Target, a DUF4440 domain-containing protein from Bacteroidota: MRTALPLLALVLLFACQQKQPASTVASSFNLDSVKAHIVKMNQSYSQRFLTNDSMFYVERYCTDAEVLAPNAPAIKGRDSIRKYFYGDGNNTDATIELPTGNIYGSENLVVEEGNYNFPDGKGGSIDRGKFIALWKNEGGKWKLYREIWNTDIAVPVK

Starting design, a 79-residue minibinder: GDDDIDYDEFKKQVQKVSNGKASDEEIKKMYKKLMGEDDDDSEEDKEEFDDLKYKILIARGNKPLMRKLLLYLIALVNQ

Co-folded model of the target and the binder:
């Protein structure tokens, strides 16, 4: 009687491999690496913002990203987000400062809490405020999934 | 470069921001104040509108920033 163990073990190995759900092989998650990526992305943002670089939007935003702008419905998808920020693709002289904020999370979701400033070139601000951004790993690259902001500058009242 | 704000472009932007609710008369008033041409304004108010004009010129091509500044202008004039 031949031992069935070698043949059964081979069949079980193939069956296990074929029946296992597709799993994402997680690269080792390193929050410090994600922080460095976010900081680098924010440092380049001002220059790319000046030129309305459409490739920047592909690199920055998830396919299903949403921007939760003040006084507007959610802006959904890369094309709508680009159009929301630049519309006709005109250049701007406005720069943005994005100092490093609080960045925390896990391999499934990273949260960035921070402040933004649009300097006026005279020691003041055109606008300044705070934001929360959610980042997700899409195809091995960390991209913006959600972002929401509002101004620190009070609206004149009666 | 552009050292002034074009009225027709300004009008289109204010109409968009106000969802068409700002009248032609209101838009002309806002523009006159922004350009420092409203003699009813105090010296302090003229300085504030001149500062806002400067910021609007820098913010050209930045839609959310321009929207923010124009809404601020509308609120300031209605104050």
């Amino acid at each position: 009687m031949r031992t069935a163990l070698p043949l059964l073990a081979l069949v079980l190995l193939f069956a296990c491999q074929q029946k296992q759900p597709a799993s994402t092989v997680a690269s080792s998650f390193n929050l410090d690496s994600v922080k460095a990526h976010i900081v680098k992305m924010n440092q380049s943002y001002s220059q790319r913002f000046l030129t309305n670089d459409s490739m920047f939007y592909v690199e920055r935003y998830c396919t299903d990203a949403e921007v939760l702008a003040p006084n507007a419905p959610a802006i959904k998808g890369r094309d709508s987000i680009r159009k929301y920020f630049y519309g006709d693709g005109n250049n701007t002289d406005a720069t943005i400062e994005l100092p490093t904020g609080n960045i925390y999370g896990s391999e499934n979701l990273v949260v960035e809490e921070g402040n933004y400033n649009f300097p006026d070139g005279k020691g003041g601000s055109i606008d300044r405020g705070k934001f929360i951004a959610l980042w997700k790993n899409e195809g091995g690259k960390w991209k913006l999934y959600r972002e929401i902001w509002n101004t620190d500058i009070a609206v004149p009242v009666k | 470069g552009d050292d002034d704000i074009d009225y027709d472009e300004f009008k289109k932007q204010v109409q968009k921001v106000s969802n068409g609710k700002a009248s032609d008369e209101e838009i002309k008033k806002m523009y006159k104040k922004l350009m420092g041409e409203d003699d009813d304004d105090s010296e302090e108010d003229k300085e504030e509108f001149d500062d806002l004009k400067y910021k609007i010129l820098i913010a050209r091509g930045n839609k959310p920033l321009m929207r923010k500044l124009l809404l601020y202008l509308i609120a300031l004039v209605n104050q």

The site combines an aromatic patch on the target (Phe49, Tyr84, Phe85), strand residues Phe118, Ile126, Asp127 and Thr151, and loops around Thr92, Asp120 and Pro156. The binder meets it with helices 3 and 4 and their connecting loop. All structures and binding effects here are computed, not measured, and reflect a prediction model's judgment of the interface.

Each trial makes two swaps in the binder and is compared with the baseline, the best design so far.

Trial 1, L65K with Y72H, is strongly disfavored by the calculation. In the baseline, helix 4 rests Leu65 against target Phe118 and Ile126, and Tyr72 against target Pro156. The variant cannot be placed reliably, perhaps because lysine brings charge into a greasy patch.

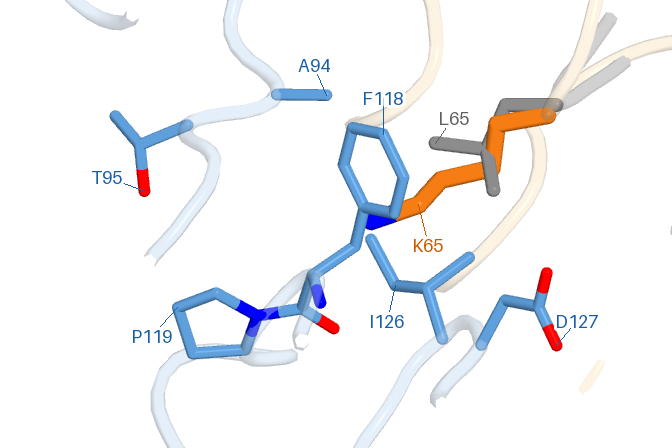
L65K overlaid on the baseline pose near target Phe118 and Ile126, with the old side chain gray, the new one orange and target residues blue. Dashes in these pictures mark polar contacts in a single prediction; the text counts only contacts that most of the models share.

Trial 2, K68A with Q79N, leaves predicted affinity about level. Alanine gives up Lys68's packing against target Asp127 and Thr151, while the terminal Asn79 gains hydrogen bonds to target Pro156 and Lys158. The two effects may cancel, or both may be minor.

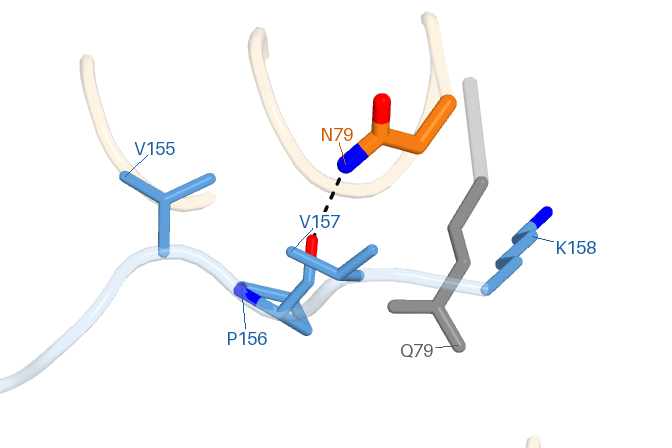
Q79N beside target Pro156, Val157 and Lys158.

In trial 3, K63M with R67S, the modelled interaction gets much weaker. Lys63, early in helix 4, lies along target residues 84 to 87 and hydrogen-bonds to the backbone of target Lys83. Methionine has no side-chain donor and ends up at target Phe118 as the pose shifts. Ser67 loses arginine's light contact with target Asn71.

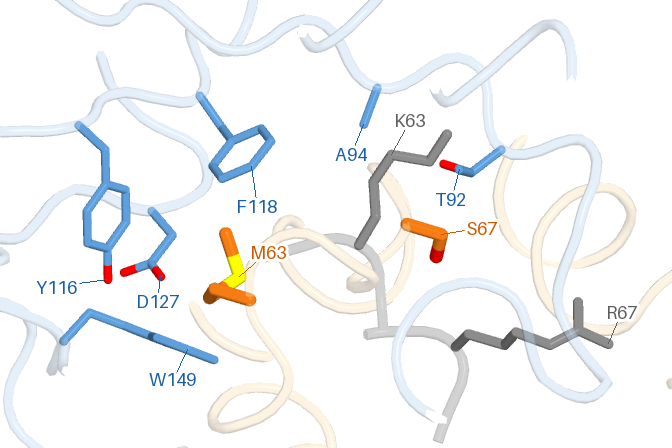
K63M and R67S, with the old binder overlaid on the new pose, and target Phe118, Asp127 and Trp149.

Trial 4, P64S with A75F, is expected to reduce affinity sharply. Ser64 still meets target Tyr84 and Phe85, while Phe75 trades target Pro156 for Val155, and binder Tyr54 loses its packing against target Asp120. Losing proline's rigidity or adding bulk at 75 could each be responsible.

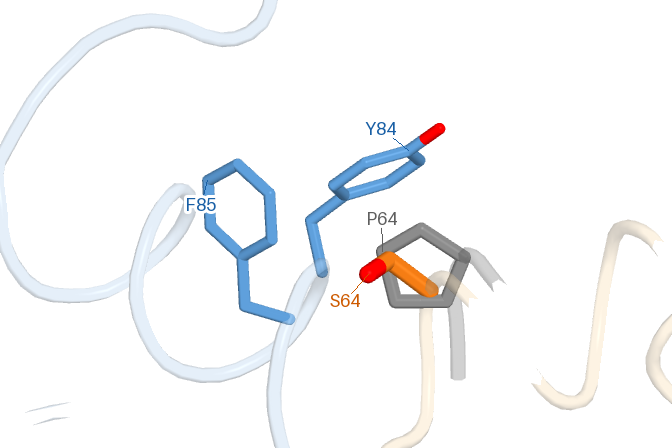
P64S against target Tyr84 and Phe85.

Trial 5, Y54H with L71R, is favored by the calculation. His54 in helix 3 keeps tyrosine's hydrogen bond to the backbone of target Asp120 and its contact with target Lys122, and binder Lys55 and Ile58 now also reach Asp120. In helix 4, Arg71 settles against target Asn71, which leucine only grazed. A smaller ring and a longer polar side chain may both suit these polar loops, though their shares can't be separated. Both swaps enter the baseline.

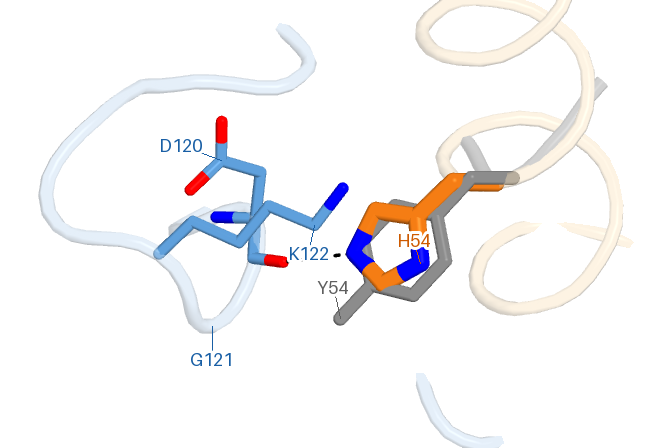
Y54H beside target Asp120, Gly121 and Lys122.

With H54R and A59K, trial 6 is far less likely to bind, by the model, and has no dependable pose. Arginine replaces the histidine next to target Lys122, where repulsion is possible. Lysine needs much more room than Ala59, which sits lightly against target Thr92 and Ala94.

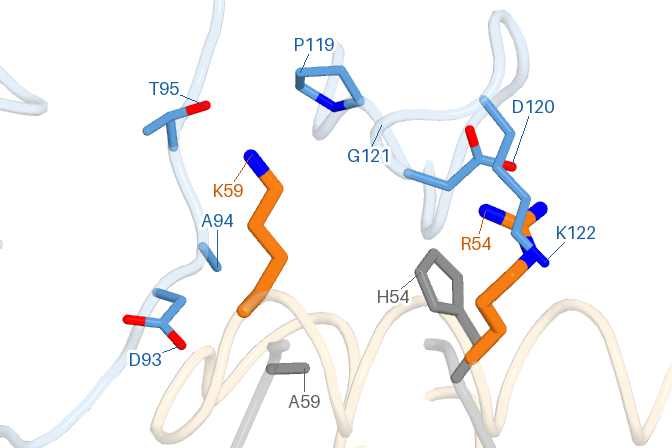
H54R and A59K overlaid on the baseline pose near target Ala94, Asp120 and Lys122.

Trial 7 pairs A59G with N62E and is computed to be very unfavorable. The pose shifts, Gly59 has no stable partner, and loop residue 62 leaves target Phe49 and Thr92. Binder Ile58 also loses its backbone hydrogen bonds to target Thr92 and Asp93. Glycine may loosen the end of helix 3, and glutamate may fit the neighboring turn poorly.

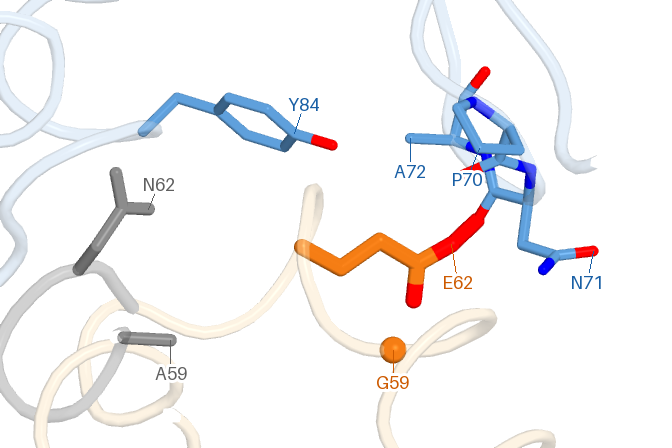
N62E and A59G, with the old binder overlaid on the new pose, and target Pro70 and Tyr84.

For trial 8, L65F with L69V, predicted affinity drops steeply. Phe65 reaches target Ile96 and Tyr116 but leaves Ile126, which the shorter Val69 now only brushes. Backbone hydrogen bonds from binder Lys55 to target Ser125 and from binder Ile58 to target Asp93 disappear. Both swaps stay hydrophobic, so shape seems to matter here.

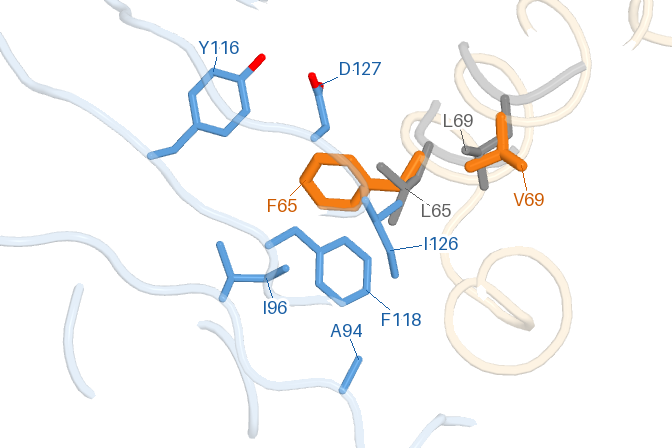
L65F and L69V among target Ile96, Tyr116, Phe118 and Ile126.

The calculation heavily disfavors trial 9, N62W with L76E, and finds no trustworthy pose. Tryptophan may be too large for Asn62's spot by target Phe49 and Thr92, while glutamate puts a charge where Leu76 covered target Pro156.

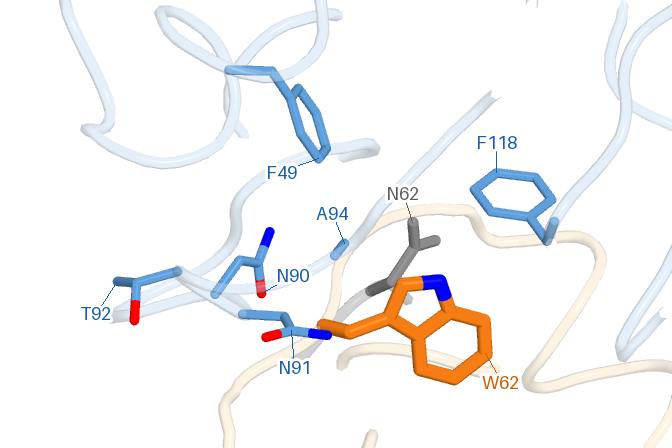
N62W near target Phe49, Asn91 and Thr92.

Trial 10, K55R with A59H, is expected to cut affinity severely, again with no reliable pose. Arginine keeps the charge of Lys55 but may not reproduce its hydrogen bond to the backbone of target Ser125. Histidine could crowd target Thr92 and Ala94.

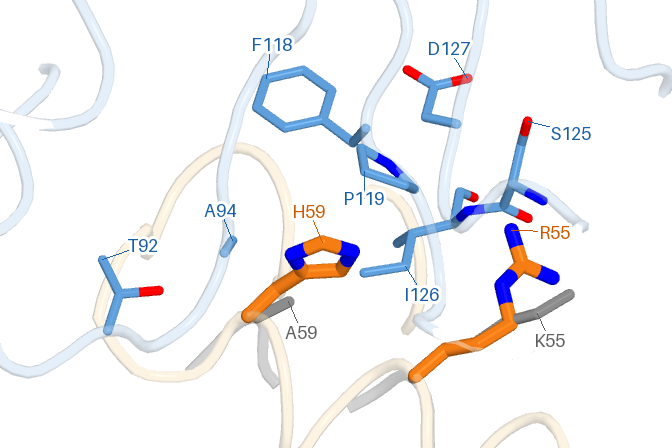
K55R and A59H overlaid on the baseline pose near target Thr92, Ala94 and Ser125.

Trial 11, I58V with K68R, makes little computed difference. Val58 still contacts target Asp93, Ala94 and Ile126, though it keeps only one of isoleucine's three backbone hydrogen bonds. Arg68 preserves lysine's salt bridge with target Asp127 and adds a hydrogen bond to the Ile126 backbone. These conservative swaps appear tolerated together, and the baseline stays.

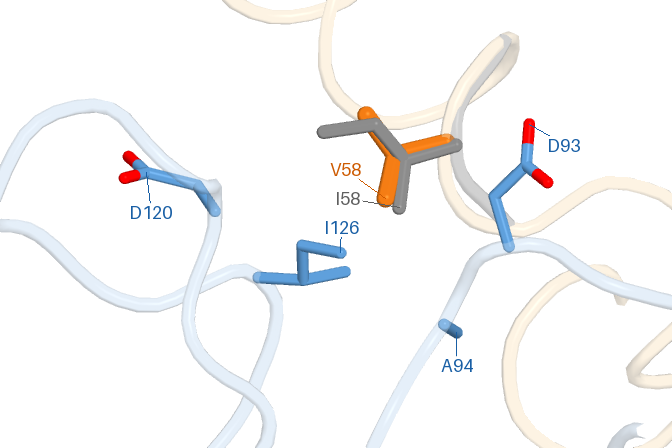
I58V against target Asp93, Ala94 and Ile126.

D51E and A59Y make trial 12 much less likely to bind, by the model, which cannot settle on a pose. Position 51 in helix 3 keeps a negative charge that, in the baseline, lies close to target Asp120. Tyrosine is the more drastic change, and crowding at 59 would fit the lysine and histidine results.

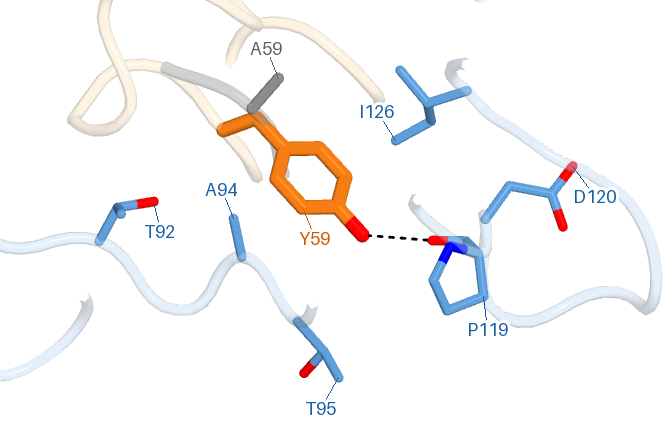
A59Y near target Thr92, Ala94 and Ile126.

In trial 13, K68E with Y72D, the modelled interaction gets weaker. Glu68 loses the salt bridge and all lasting contact with the target, plausibly repelled by Asp127. Asp72 still meets target Pro156, but has no ring to lay against it.

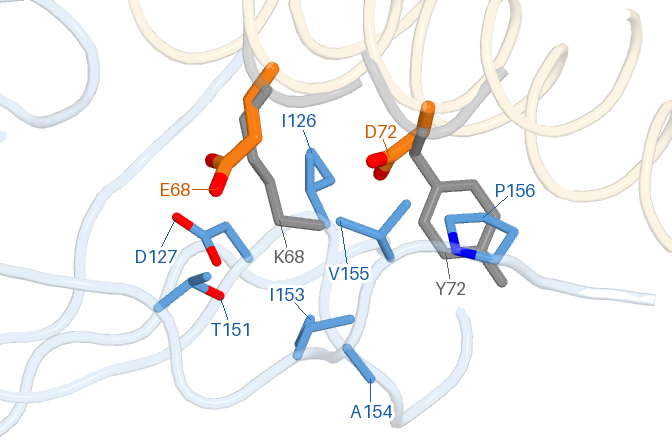
K68E and Y72D with target Asp127, Thr151 and Pro156.

Trial 14, L65Y with K68R, is computed to be highly unfavorable. Like phenylalanine before it, Tyr65 loses target Ile126, and the same hydrogen bonds to target Ser125 and Asp93 vanish. Arg68 keeps its salt bridge and was tolerated in trial 11, so suspicion falls on the ring at 65.

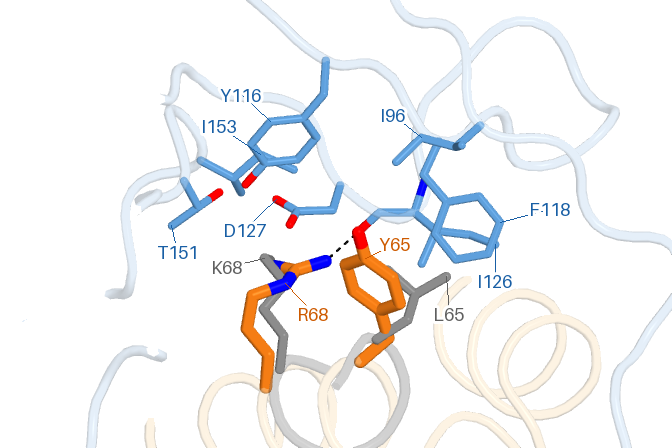
K68R and L65Y with target Phe118, Ile126 and Asp127.

Predicted binding hardly moves in trial 15, L76Y with Q79V. Tyr76 covers target Pro156 as leucine did, and Val79 only skims target Lys158. This end of the binder seems to allow some variety.

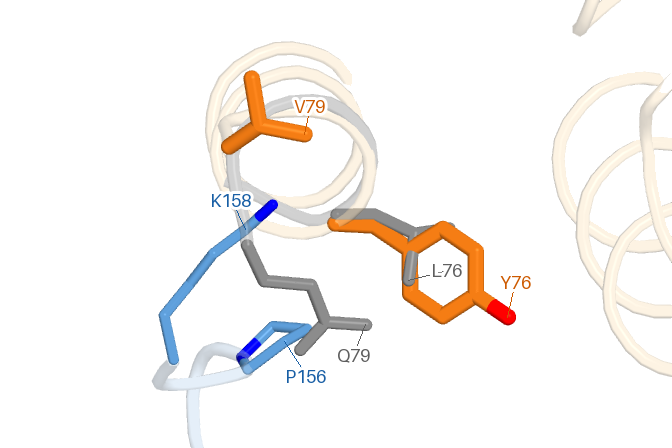
Q79V and L76Y, with the old binder overlaid on the new pose, beside target Pro156 and Lys158.

Trial 16, I58R with N62Y, is expected to reduce affinity greatly. Ile58 nestles among target Asp93, Ala94, Asp120 and Ile126, whereas arginine keeps only Asp93 and none of the backbone hydrogen bonds. Tyr62 finds no consistent partner. Both side chains probably fit poorly where the binder turns against the target's Thr92 loop.

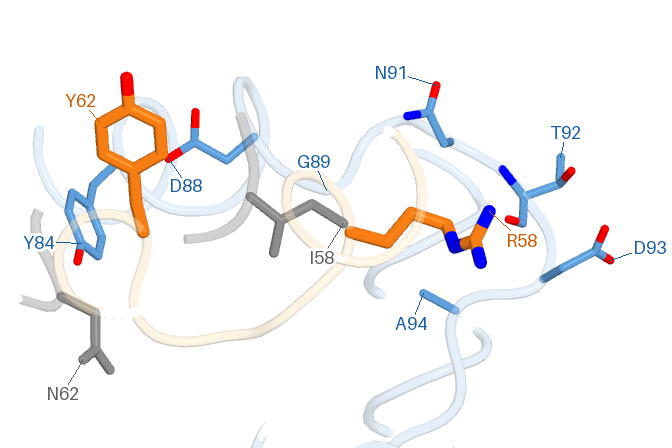
I58R and N62Y near target Thr92, Asp93 and Ala94.

Trial 17, R60I with A75L, is disfavored by the calculation. Loop residue 60 keeps its backbone hydrogen bond to target Thr92. Leu75 makes only glancing contact with target Pro156, where alanine sat snugly, and binder Lys68 loses target Thr151. As with phenylalanine, bulk at 75 may hold helix 4 away.

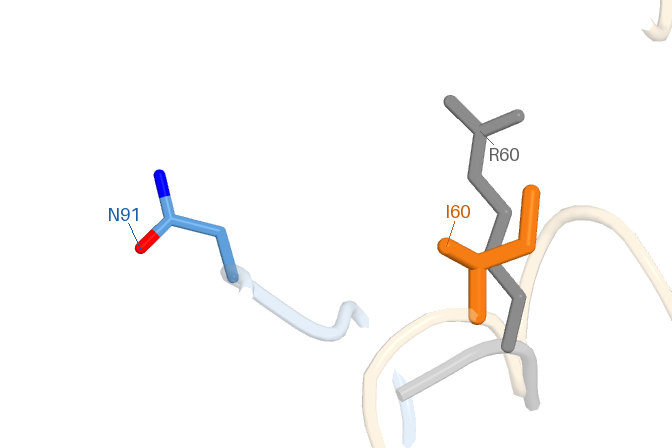
R60I beside target Asn91.

Trial 18, A22M with K68F, is expected to enhance affinity. Phe68 gives up the salt bridge but still lies against target Asp127 and Thr151, and extends to Ile153. Loop residue 22 has no lasting target contact before or after. The ring's added nonpolar contact is the likelier cause, though an indirect effect of methionine can't be excluded. Both swaps are carried into the baseline.

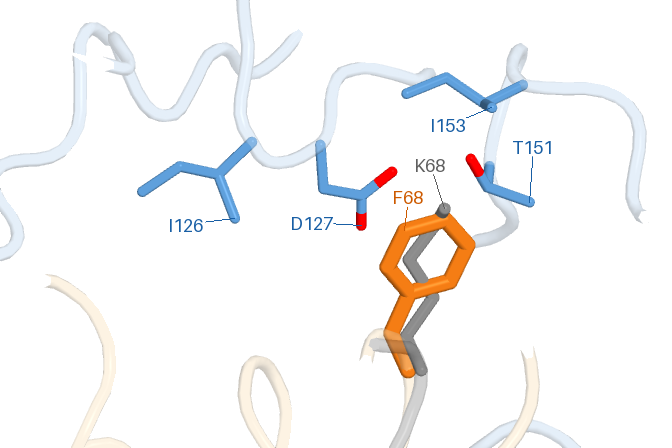
K68F against target Asp127, Thr151 and Ile153.

With A59N and Y72R in trial 19, the modelled interaction becomes far weaker. Arg72 loses tyrosine's packing against target Val155 and Pro156. Asn59 makes only faint contacts, and binder His54 loses its hold on target Asp120 and Lys122. Either the missing ring or crowding at 59 could explain the drop.

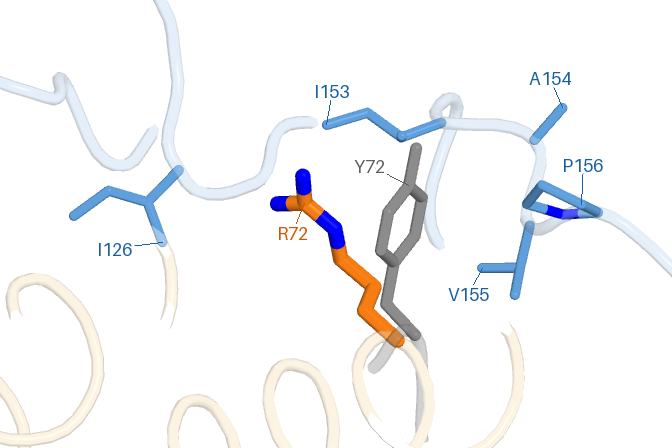
Y72R near target Ile126, Val155 and Pro156.

The best design overall carries A22M, Y54H, K68F and L71R, and is predicted to bind far better than the start, with a confidently modelled interface: GDDDIDYDEFKKQVQKVSNGKMSDEEIKKMYKKLMGEDDDDSEEDKEEFDDLKHKILIARGNKPLMRFLLRYLIALVNQ

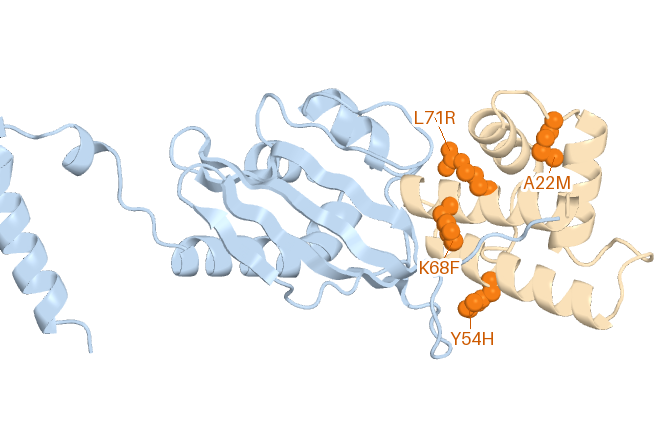
The final complex, with the target pale blue, the binder pale orange and side chains that differ from the start as orange spheres.

Since the swaps came in pairs, preferences at single positions are inferences. The predictions favor a compact hydrophobic center, with binder Ile58 (or valine), Leu65 and Leu69 around target Ile126, and Leu65 also against Phe118. Around it they favor hydrogen bonds to the target backbone: His54 to Asp120, Lys55 to Ser125, the main chain of 58 and 60 to the Thr92 loop, and Lys63 to Lys83. Ala59, Asn62 and Pro64 look best left alone.

Along helix 4, the calculations prefer phenylalanine at 68 over target Thr151 and Ile153, and arginine at 71 beside target Asn71. Against target Pro156, they prefer tyrosine at 72, alanine at 75, and leucine or tyrosine at 76. The swaps to avoid, on these predictions, are glycine or anything larger than alanine at 59, rings or glutamate at 62, rings or lysine at 65, charge at 58 or 72, bulk at 75, and acids at 68 or 76.